A helical surface lined with aspartates and glutamates poses a chemical problem: carboxylates are comfortable in water, and a binder that covers them must make up for the water they lose. The site on this bacterial HPt domain-containing protein is such a surface, with histidines and leucines among the acids, and the binder is a nanobody. Every structure and binding effect described here is computed, not measured.

The target sequence is: MTERPRPIFSLREDDVEFEDHIDHFVIHLGEAVDALQDAEAANDQDLLDDLSTSMATEAAEAGYPDLDKLARRVRRAAQQADKLAIQQSLIELTDLSRRVRLGHRGAA

The starting nanobody is: QVQLVESGGGLVQVGGSLRLSCVVSGSIRHLGNIGWYRQAPGKRREMVADINFTGSTFYAGSVKGRFTISRDNAKKTSYLQMNNVKPEDTGVYYCRLLLEEPYWGQGTQVTVSS

Predicted complex (target, then binder):
């Protein structure tokens, strides 16, 4: 079985001008994931759509394409009202956000 | 169909204050991530301040303690309060709303005179 503890690095990690954007995104990533989980527990489809859209675009700008793709998968599952797919994609997103923190020095 | 219009720019003396406004129009449920960027001549556009979707704020180190970002979701408006301005604050200030894609205003000029 393949292990998953591998850190994820931003595609823009070497861009000094982008360092503040990456820090801002990573520092608040756990909060954003928590907000998605709360919206799912409340069955708030509009909020799930809004939060997953915002996370996808922020992740793309911060240089995390895998987070972007996962957030869009959450959005799609929410638009289909597929509760199991939402829950599974949120579990995967939570794991991926952990790996983003592992890769980002100074974020914690 | 989302449009952003900045206002409040102009000439301000070193040490003075200025308040910028960004009014968002179009079919949106909320402001999402809204922030302010600036571009000085010959430089790249840089982030000044941002409010993320959940309400947390971020400031560039060069403006922390001097500038304050706020938003009013009911009015679809973001404000940038600029206090104790310095010559290096001169530039074109743009608001940005980040939804499914970034939306930018046309910019407003701020010129700090000594």
């Amino acid at each position: 079985m393949t292990e998953r503890p591998r850190p994820i690095f931003s595609l823009r990690e070497d861009d000094v001008e982008f360092e503040d954007h990456i820090d801002h995104f990573v520092i608040h990533l756990g909060e954003a994931v928590d907000a998605l989980q709360d919206a799912e527990a409340a069955n708030d489809q509009d909020l799930l759509d809004d939060l997953s859209t915002s996370m996808a675009t922020e992740a793309a700008e911060a240089g995390y394409p895998d987070l972007d793709k996962l957030a869009r998968r959450v959005r799609r599952a929410a638009q289909q009202a597929d509760k199991l797919a939402i829950q599974q994609s949120l579990i995967e997103l939570t794991d991926l956000s952990r790996r983003v923190r592992l890769g980002h020095r100074g974020a914690a | 169909q989302v449009q952003l219009v900045e206002s409040g720019g102009g000439l301000v003396q070193v040490g003075g204050s200025l308040r910028l406004s960004c009014v968002v129009s179009g079919s949106i449920r909320h402001l999402g991530n809204i922030g302010w960027y600036r571009q000085a001549p010959g430089k790249r556009r840089e982030m000044v301040a941002d409010i993320n979707f959940t309400g947390s704020t971020f400031y560039a180190g060069s403006v922390k303690g001097r500038f304050t970002i706020s938003r009013d979701n009911a009015k679809k408006t973001s404000y940038l309060q600029m206090n104790n301005v310095k010559p290096e604050d001169t530039g074109v200030y743009y608001c940005r709303l980040l939804l499914e894609e970034p939306y930018w205003g046309q910019g407003t000029q701020v010129t700090v005179s000594s």

Numbering runs sequentially along each chain, not by an antibody scheme. Mutations are always in the binder, and each variant is built on and compared with the reference, the best design so far.

We begin with H30Y in CDR1, where His30 lies against target Asp50 and hydrogen-bonds to it. The mutation is expected to weaken the complex. No reliable binding geometry emerges, though one possibility is that the longer tyrosine cannot fit where histidine meets the carboxylate.

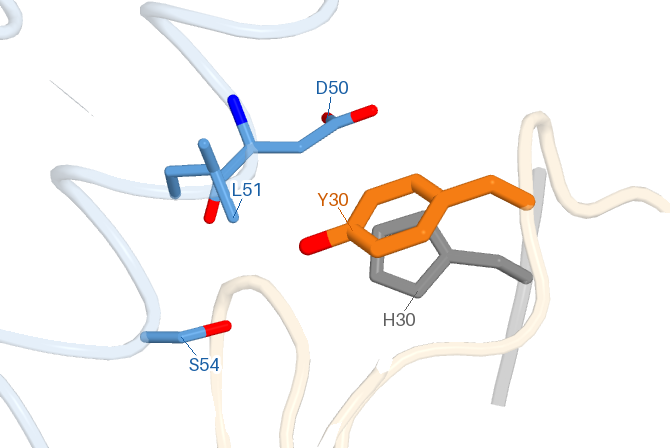
H30Y is shown with the old side chain gray, the new one orange, and target Asp50, Leu51 and Ser54 blue. Only one of the repeated predictions is pictured each time, with dashes for its possible hydrogen bonds; only those that persist from model to model count as bonds in the text.

The next variant combines N33S, R96S and E101D. Asn33 in CDR1 hydrogen-bonds to target Glu58; in CDR3, Arg96 forms a salt bridge with target Glu61 and Glu101 grazes target Thr57. The predicted effect is unfavorable, and the binder's placement becomes uncertain. Removing a charge pair is a plausible cause, but this variant cannot separate the mutations.

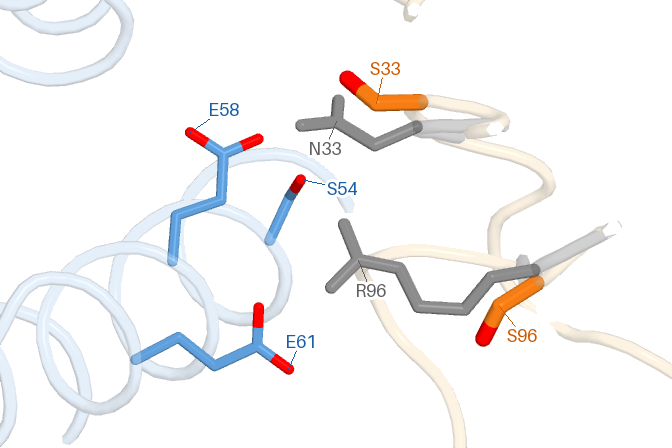
N33S and R96S are overlaid on the reference pose near target Ser54, Glu58 and Glu61.

Now take N33S alone, shortening the side chain that bonds to target Glu58. The modelled hold is tighter, and this variant becomes the reference. Ser33 only brushes that glutamate, while binder Phe53 shifts from target Leu47 toward Ala32 and Ser54. Binder Asn52 reaches target His24, and binder His30 loses its hydrogen bond. The smaller residue may let the loops settle differently. The previous loss therefore probably involves R96S or E101D.

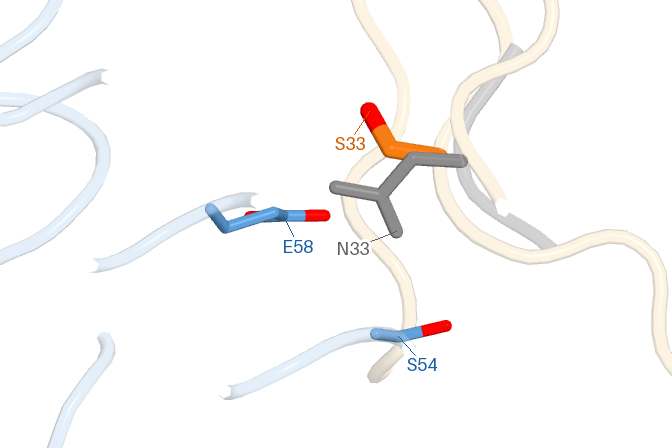
N33S is shown beside target Ser54 and Glu58.

F53Y, S56G and L98P come together. In CDR2, Phe53 rests on target Ala32, Leu51, Ser54, Met55 and Glu58, and Ser56 hydrogen-bonds to target His28 and Glu31. Leu98 in CDR3 covers target Thr57 and Glu58. The reference is predicted to be by far the better binder. The variant has no dependable pose; burying a hydroxyl or deleting the serine's hydrogen bonds could contribute.

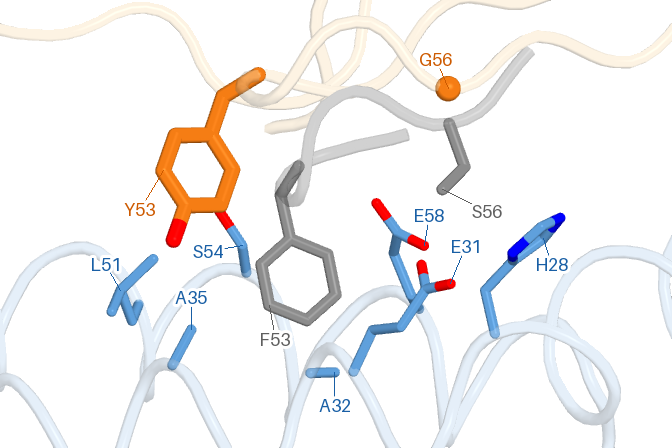
F53Y and S56G are overlaid on the reference pose near target His28, Glu31, Ala32 and Leu51.

F53M by itself replaces the ring on that same largely nonpolar patch with a flexible chain. In the model, it disfavors binding. Met53 touches only target Asp50 and Leu51, and the binder's own Asp50 and Asn52 lose contact with target His24. The rigid ring may help position the rest of CDR2.

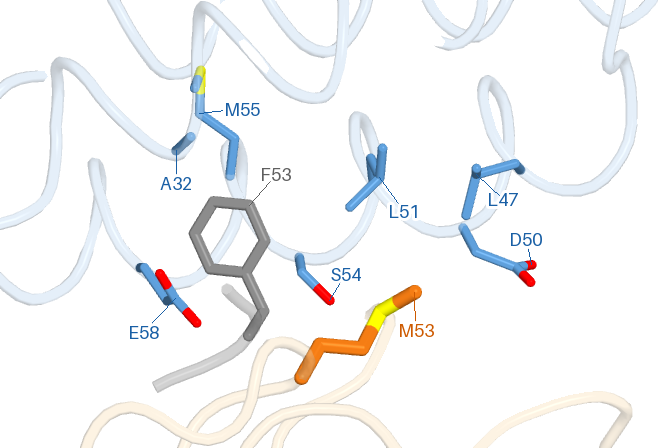
F53M is shown among target Ala32, Asp50, Leu51 and Met55.

L98P, E100D, E101R and P102I rewrite CDR3. Leu98 lies on target Thr57 and Glu58, binder Glu100 and Glu101 skim the surface around target Thr57, and binder Pro102 makes no lasting contact. Predicted binding improves, and all four mutations join N33S in the reference. Pro98 rests on target Glu58, Asp100 makes a backbone hydrogen bond with target Thr57, and Ile102 covers target Thr57 and Glu61. Binder His30 regains its bond to target Asp50, while CDR2 gives up some packing. New contacts, a stiffer loop and less negative charge could each help.

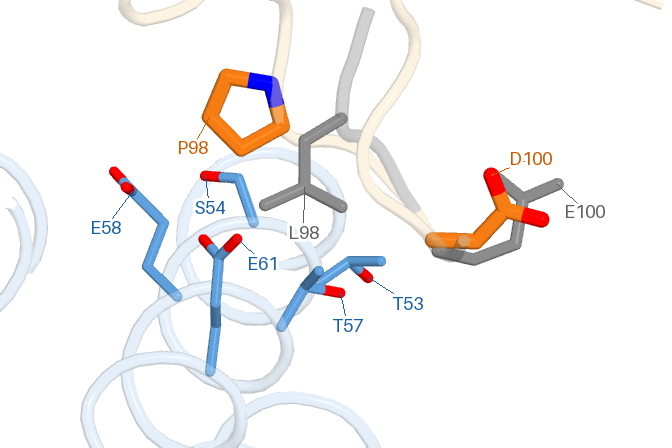
L98P and E100D are shown with target Thr53, Thr57 and Glu58.

Consider F53W, L99F and D100L. Phe53 now sits on target Leu47 and Leu51, and binder Leu99 and Asp100 make backbone hydrogen bonds with target Thr57. The set is expected to weaken the complex greatly. The variant cannot be placed with confidence, so crowding by the larger side chains is only a guess.

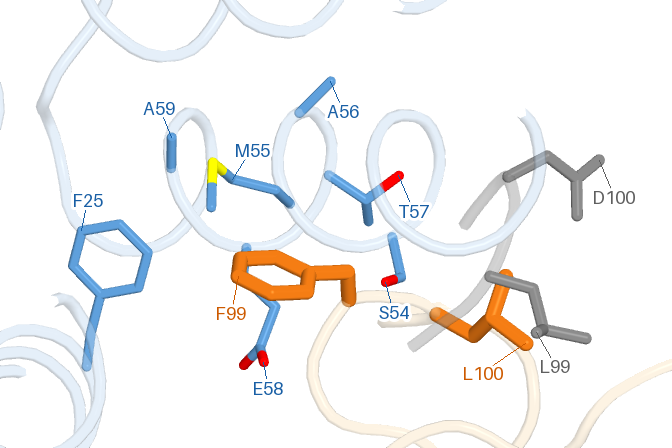
L99F and D100L are overlaid on the reference pose near target Ser54, Thr57 and Glu58.

P98L and R101E restore two starting residues, alongside L99F. Pro98 touches target Glu58, while Leu99 bonds through the backbone to target Thr57 and Arg101 grazes it. The computed effect is about neutral, and the reference stays. Leu98 spreads over target Thr57, Glu58 and Glu61, and Phe99 adds packing on target Asp50 and Thr53. However, binder His30 loses its contacts, so gains in one loop may be offset in another.

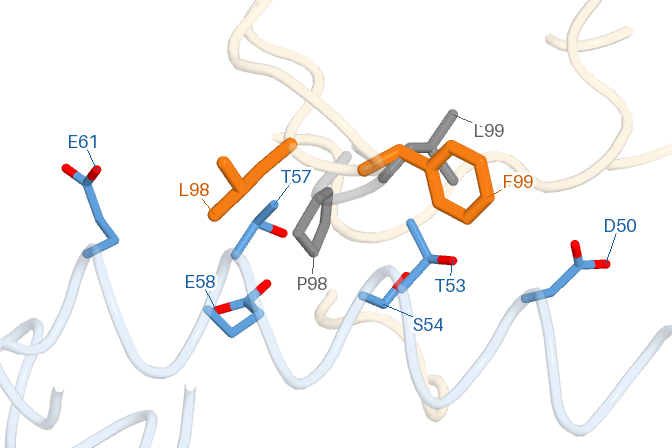
L99F and P98L are shown with target Asp50, Thr53, Thr57 and Glu61.

R101N changes only the arginine that grazes target Thr57. It leaves the predicted hold looser. Asn101 makes the same faint contact, and binder Pro98 even gains a backbone hydrogen bond with target Ser54, so the contacts do not explain the loss.

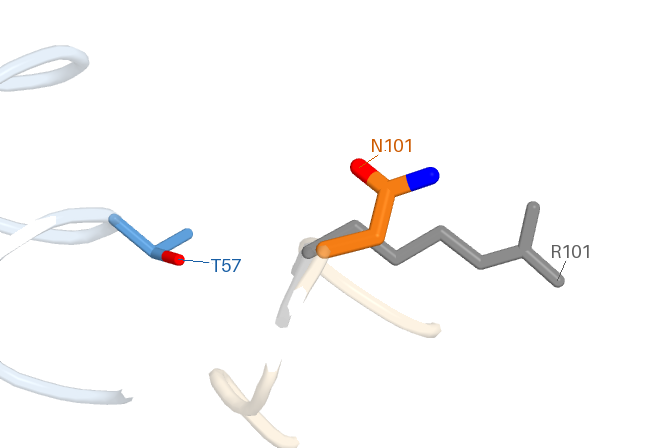
R101N is shown beside target Thr57.

R29K swaps one positive side chain for another in CDR1, where Arg29 forms salt bridges with target Asp46, Asp49 and Asp50. Of the two designs, the better predicted binder is the reference. Lys29 pairs only with target Asp46. Arginine's broad guanidinium group can probably span a carboxylate cluster in a way that lysine's compact amine cannot.

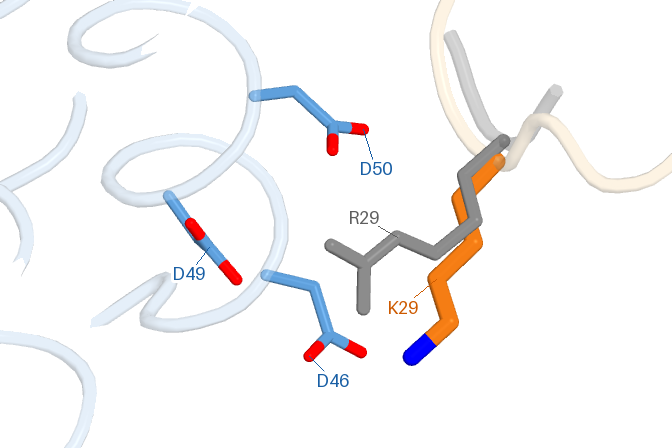
R29K is shown with target Asp46, Asp49 and Asp50.

Next come F53L, F58N and L99F. Phe53 contacts target Leu47 and Leu51, Phe58 in CDR2 lies across target His24, Ile27 and His28, and Leu99 has its backbone bond with target Thr57. Modelled binding deteriorates sharply, with no trustworthy pose. Since L99F also appears in a neutral variant, suspicion falls on the loss of the CDR2 rings.

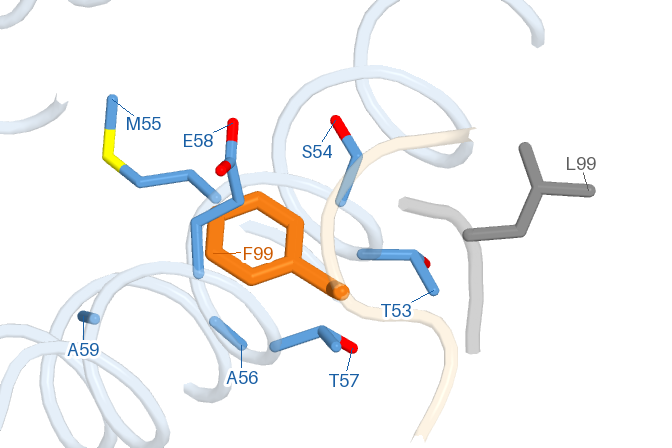
L99F is overlaid on the reference pose near target Thr53, Ser54 and Thr57.

H30V replaces a histidine that now leans on target Asp46 and Leu47 and hydrogen-bonds to target Asp50. Applied to the reference, it is predicted to disfavor binding. Val30 keeps only the leucine contact, binder Arg29 loses its bridge to target Asp46, and binder Phe58 loses some packing. Together with H30Y, this suggests that the position needs both histidine's size and its polarity.

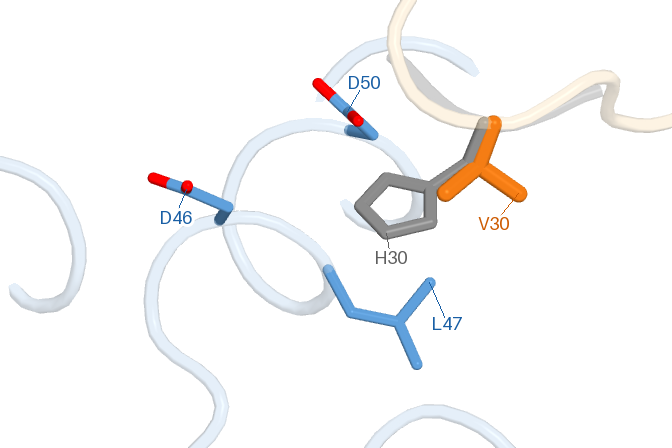
H30V is shown with target Asp46, Leu47 and Asp50.

R29Q, F53Y and F58R alter, respectively, the arginine at the target's aspartate cluster, the ring on its leucines and the ring across its His24, Ile27 and His28. The complex is expected to be much weaker, and its geometry is unresolved. Glutamine cannot form salt bridges, which is one likely cost, although either ring substitution may add to it.

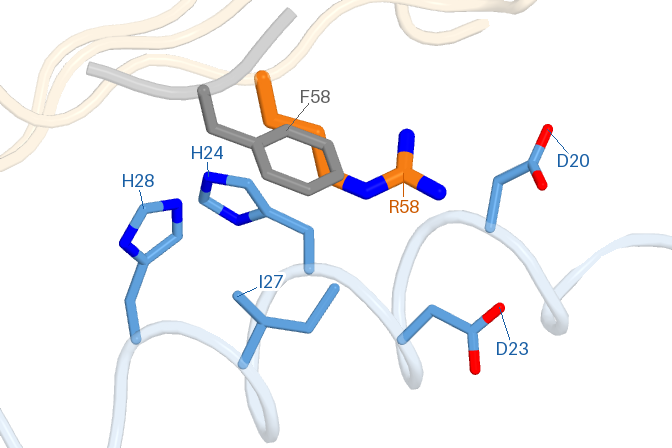
F58R is shown with target Asp20, Asp23, His24, Ile27 and His28.

R29L, F53M, F58L and I102R change those same positions plus the isoleucine on target Thr57 and Glu61. The computed effect is strongly unfavorable, with no convincing arrangement of the two proteins. F53M is already costly alone in an earlier reference, and facing aspartates with leucine probably compounds the damage.

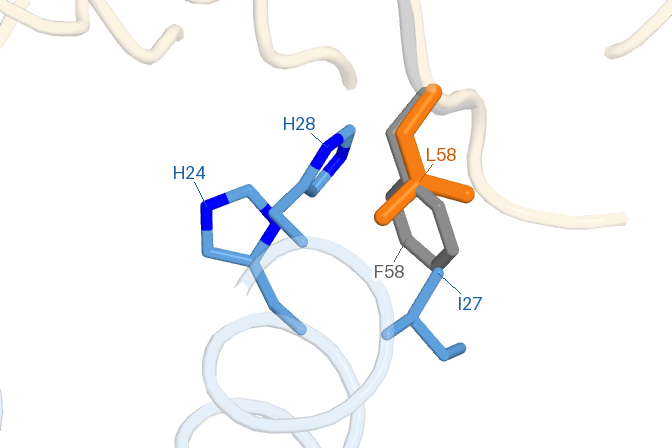
F58L is overlaid on the reference pose near target His24, Ile27 and His28.

R29H puts an imidazole in place of the group bridging target Asp46, Asp49 and Asp50. The modelled hold is looser. His29 touches target Asp46 but forms no salt bridge. Histidine is shorter and mostly uncharged at neutral pH, so, read alongside R29K, the result suggests that reach, shape and charge all matter here.

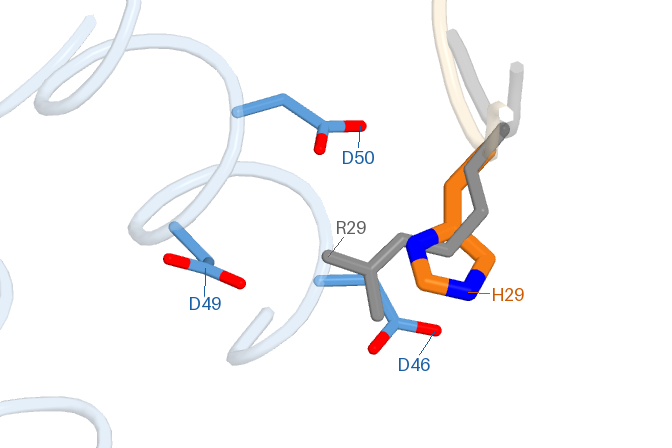
R29H is shown with target Asp46, Asp49 and Asp50.

I102K introduces a positive charge where Ile102 lies against target Thr57 and Glu61. The reference is predicted to bind far better. Although lysine might seem a natural partner for the glutamate, the variant finds no reliable pose. Close fit may matter more here than charge pairing.

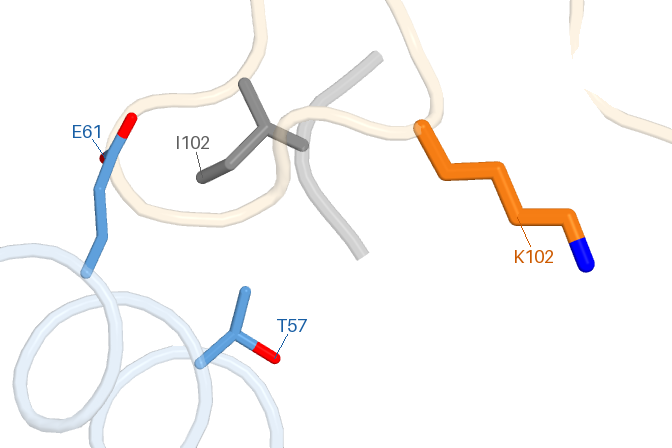
I102K is overlaid on the reference pose near target Thr57 and Glu61.

I102L keeps the size and nonpolar character of the side chain on target Thr57 and Glu61 but moves its branch point. Predicted binding deteriorates greatly, and the pose is again uncertain. Isoleucine, like the original proline, carries bulk close to the backbone, and may support a loop shape that leucine and lysine do not.

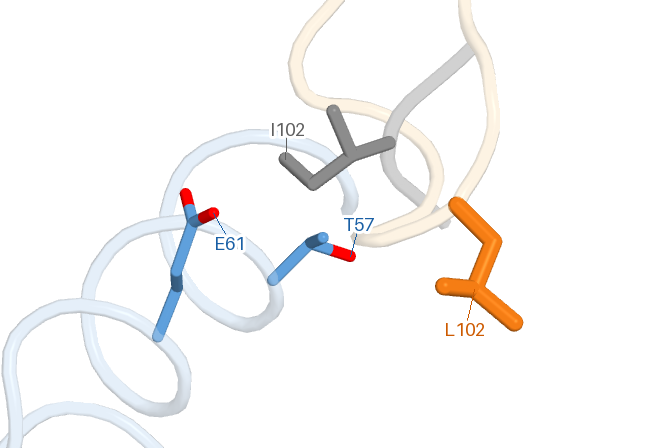
I102L is overlaid on the reference pose beside target Thr57 and Glu61.

N52G removes a CDR2 side chain that hydrogen-bonds to target Glu31. It is roughly binding-neutral in the model and is not carried forward. Gly52 makes no persistent contact, but binder Ser56 gains a hydrogen bond to target His28, which may compensate.

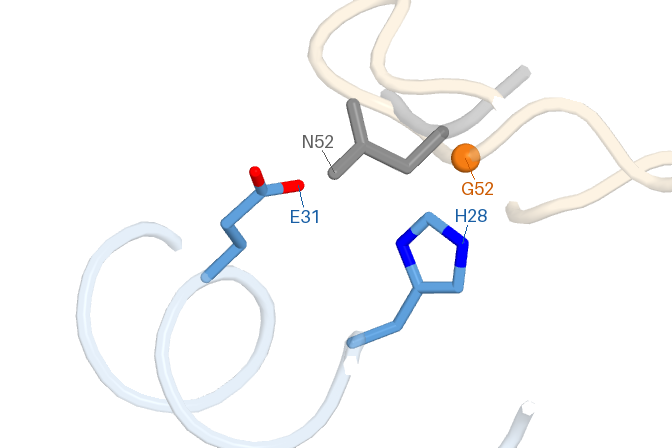
N52G is shown with target His28 and Glu31.

G32L, T54A and F58Y span CDR1 and CDR2. Gly32 has no stable contact, Thr54 brushes target Ala35, and Phe58 lies on target His24, Ile27 and His28. The set is expected to strengthen the complex, and the variant becomes the reference. Leu32 packs against target Asp50 and Leu51, while Ala54 only grazes target Glu31. Tyr58 stays on target His24 and hydrogen-bonds to target Asp20 and Asp23, and binder Pro98 gains a backbone bond with target Ser54. Filling space and offering a hydroxyl to carboxylates are both plausible gains, though neither is tested alone.

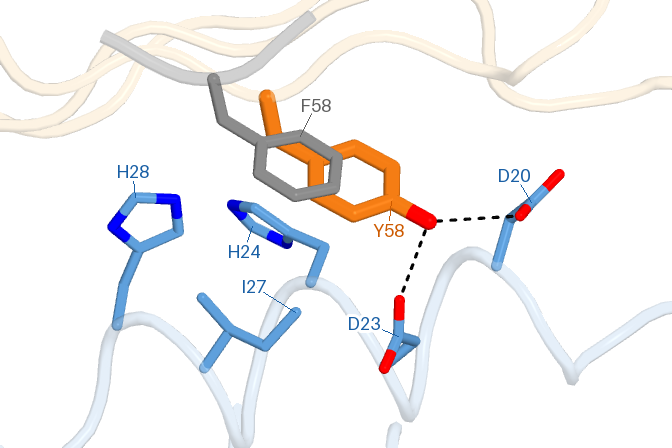
F58Y is shown with target Asp20, Asp23, His24, Ile27 and His28.

This variant is the best overall, carrying G32L, N33S, T54A, F58Y, L98P, E100D, E101R and P102I. It is predicted to bind far better than the starting nanobody, with a confidently modelled interface.

Its sequence is: QVQLVESGGGLVQVGGSLRLSCVVSGSIRHLLSIGWYRQAPGKRREMVADINFAGSTYYAGSVKGRFTISRDNAKKTSYLQMNNVKPEDTGVYYCRLPLDRIYWGQGTQVTVSS

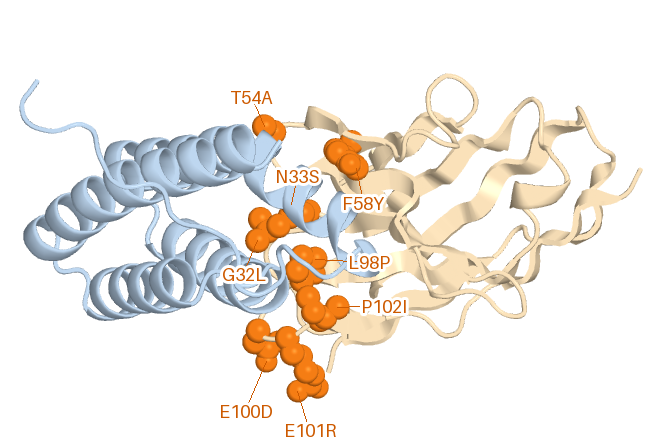
The whole final complex shows the target in pale blue, the binder in pale orange and the side chains that differ from the start as orange spheres.

The predictions favor a binder that meets this target's acids with well-shaped polar partners and covers the nonpolar patches between them. In CDR1, that means Arg29 across target Asp46, Asp49 and Asp50, His30 beside it, and a small serine at position 33. Phe53 in CDR2 and Leu32 in CDR1 cover target Leu47 and Leu51, while Tyr58 offers a ring to target His24 and a hydroxyl to target Asp20 and Asp23. The support for Leu32 and Tyr58 comes only from a combined change.

In CDR3, the favored design pairs Arg96 with target Glu58 and Glu61, keeps backbone hydrogen bonds from positions 99 and 100 to target Thr57, and packs Ile102 alongside. The framework also takes part, with Arg44 at target Glu17 and Tyr37 and Met47 at target His21, although these are never varied. Binder position 52 appears tolerant, as do positions 98 and 99 in some combinations.

The predictions argue against replacing binder Arg29, His30, Phe53 or Ile102, even with close chemical relatives, and against asparagine at position 101. Combined variants also caution against removing Arg96 or the ring at position 58. Even on so acidic a surface, a positive charge seems to help only where its shape fits.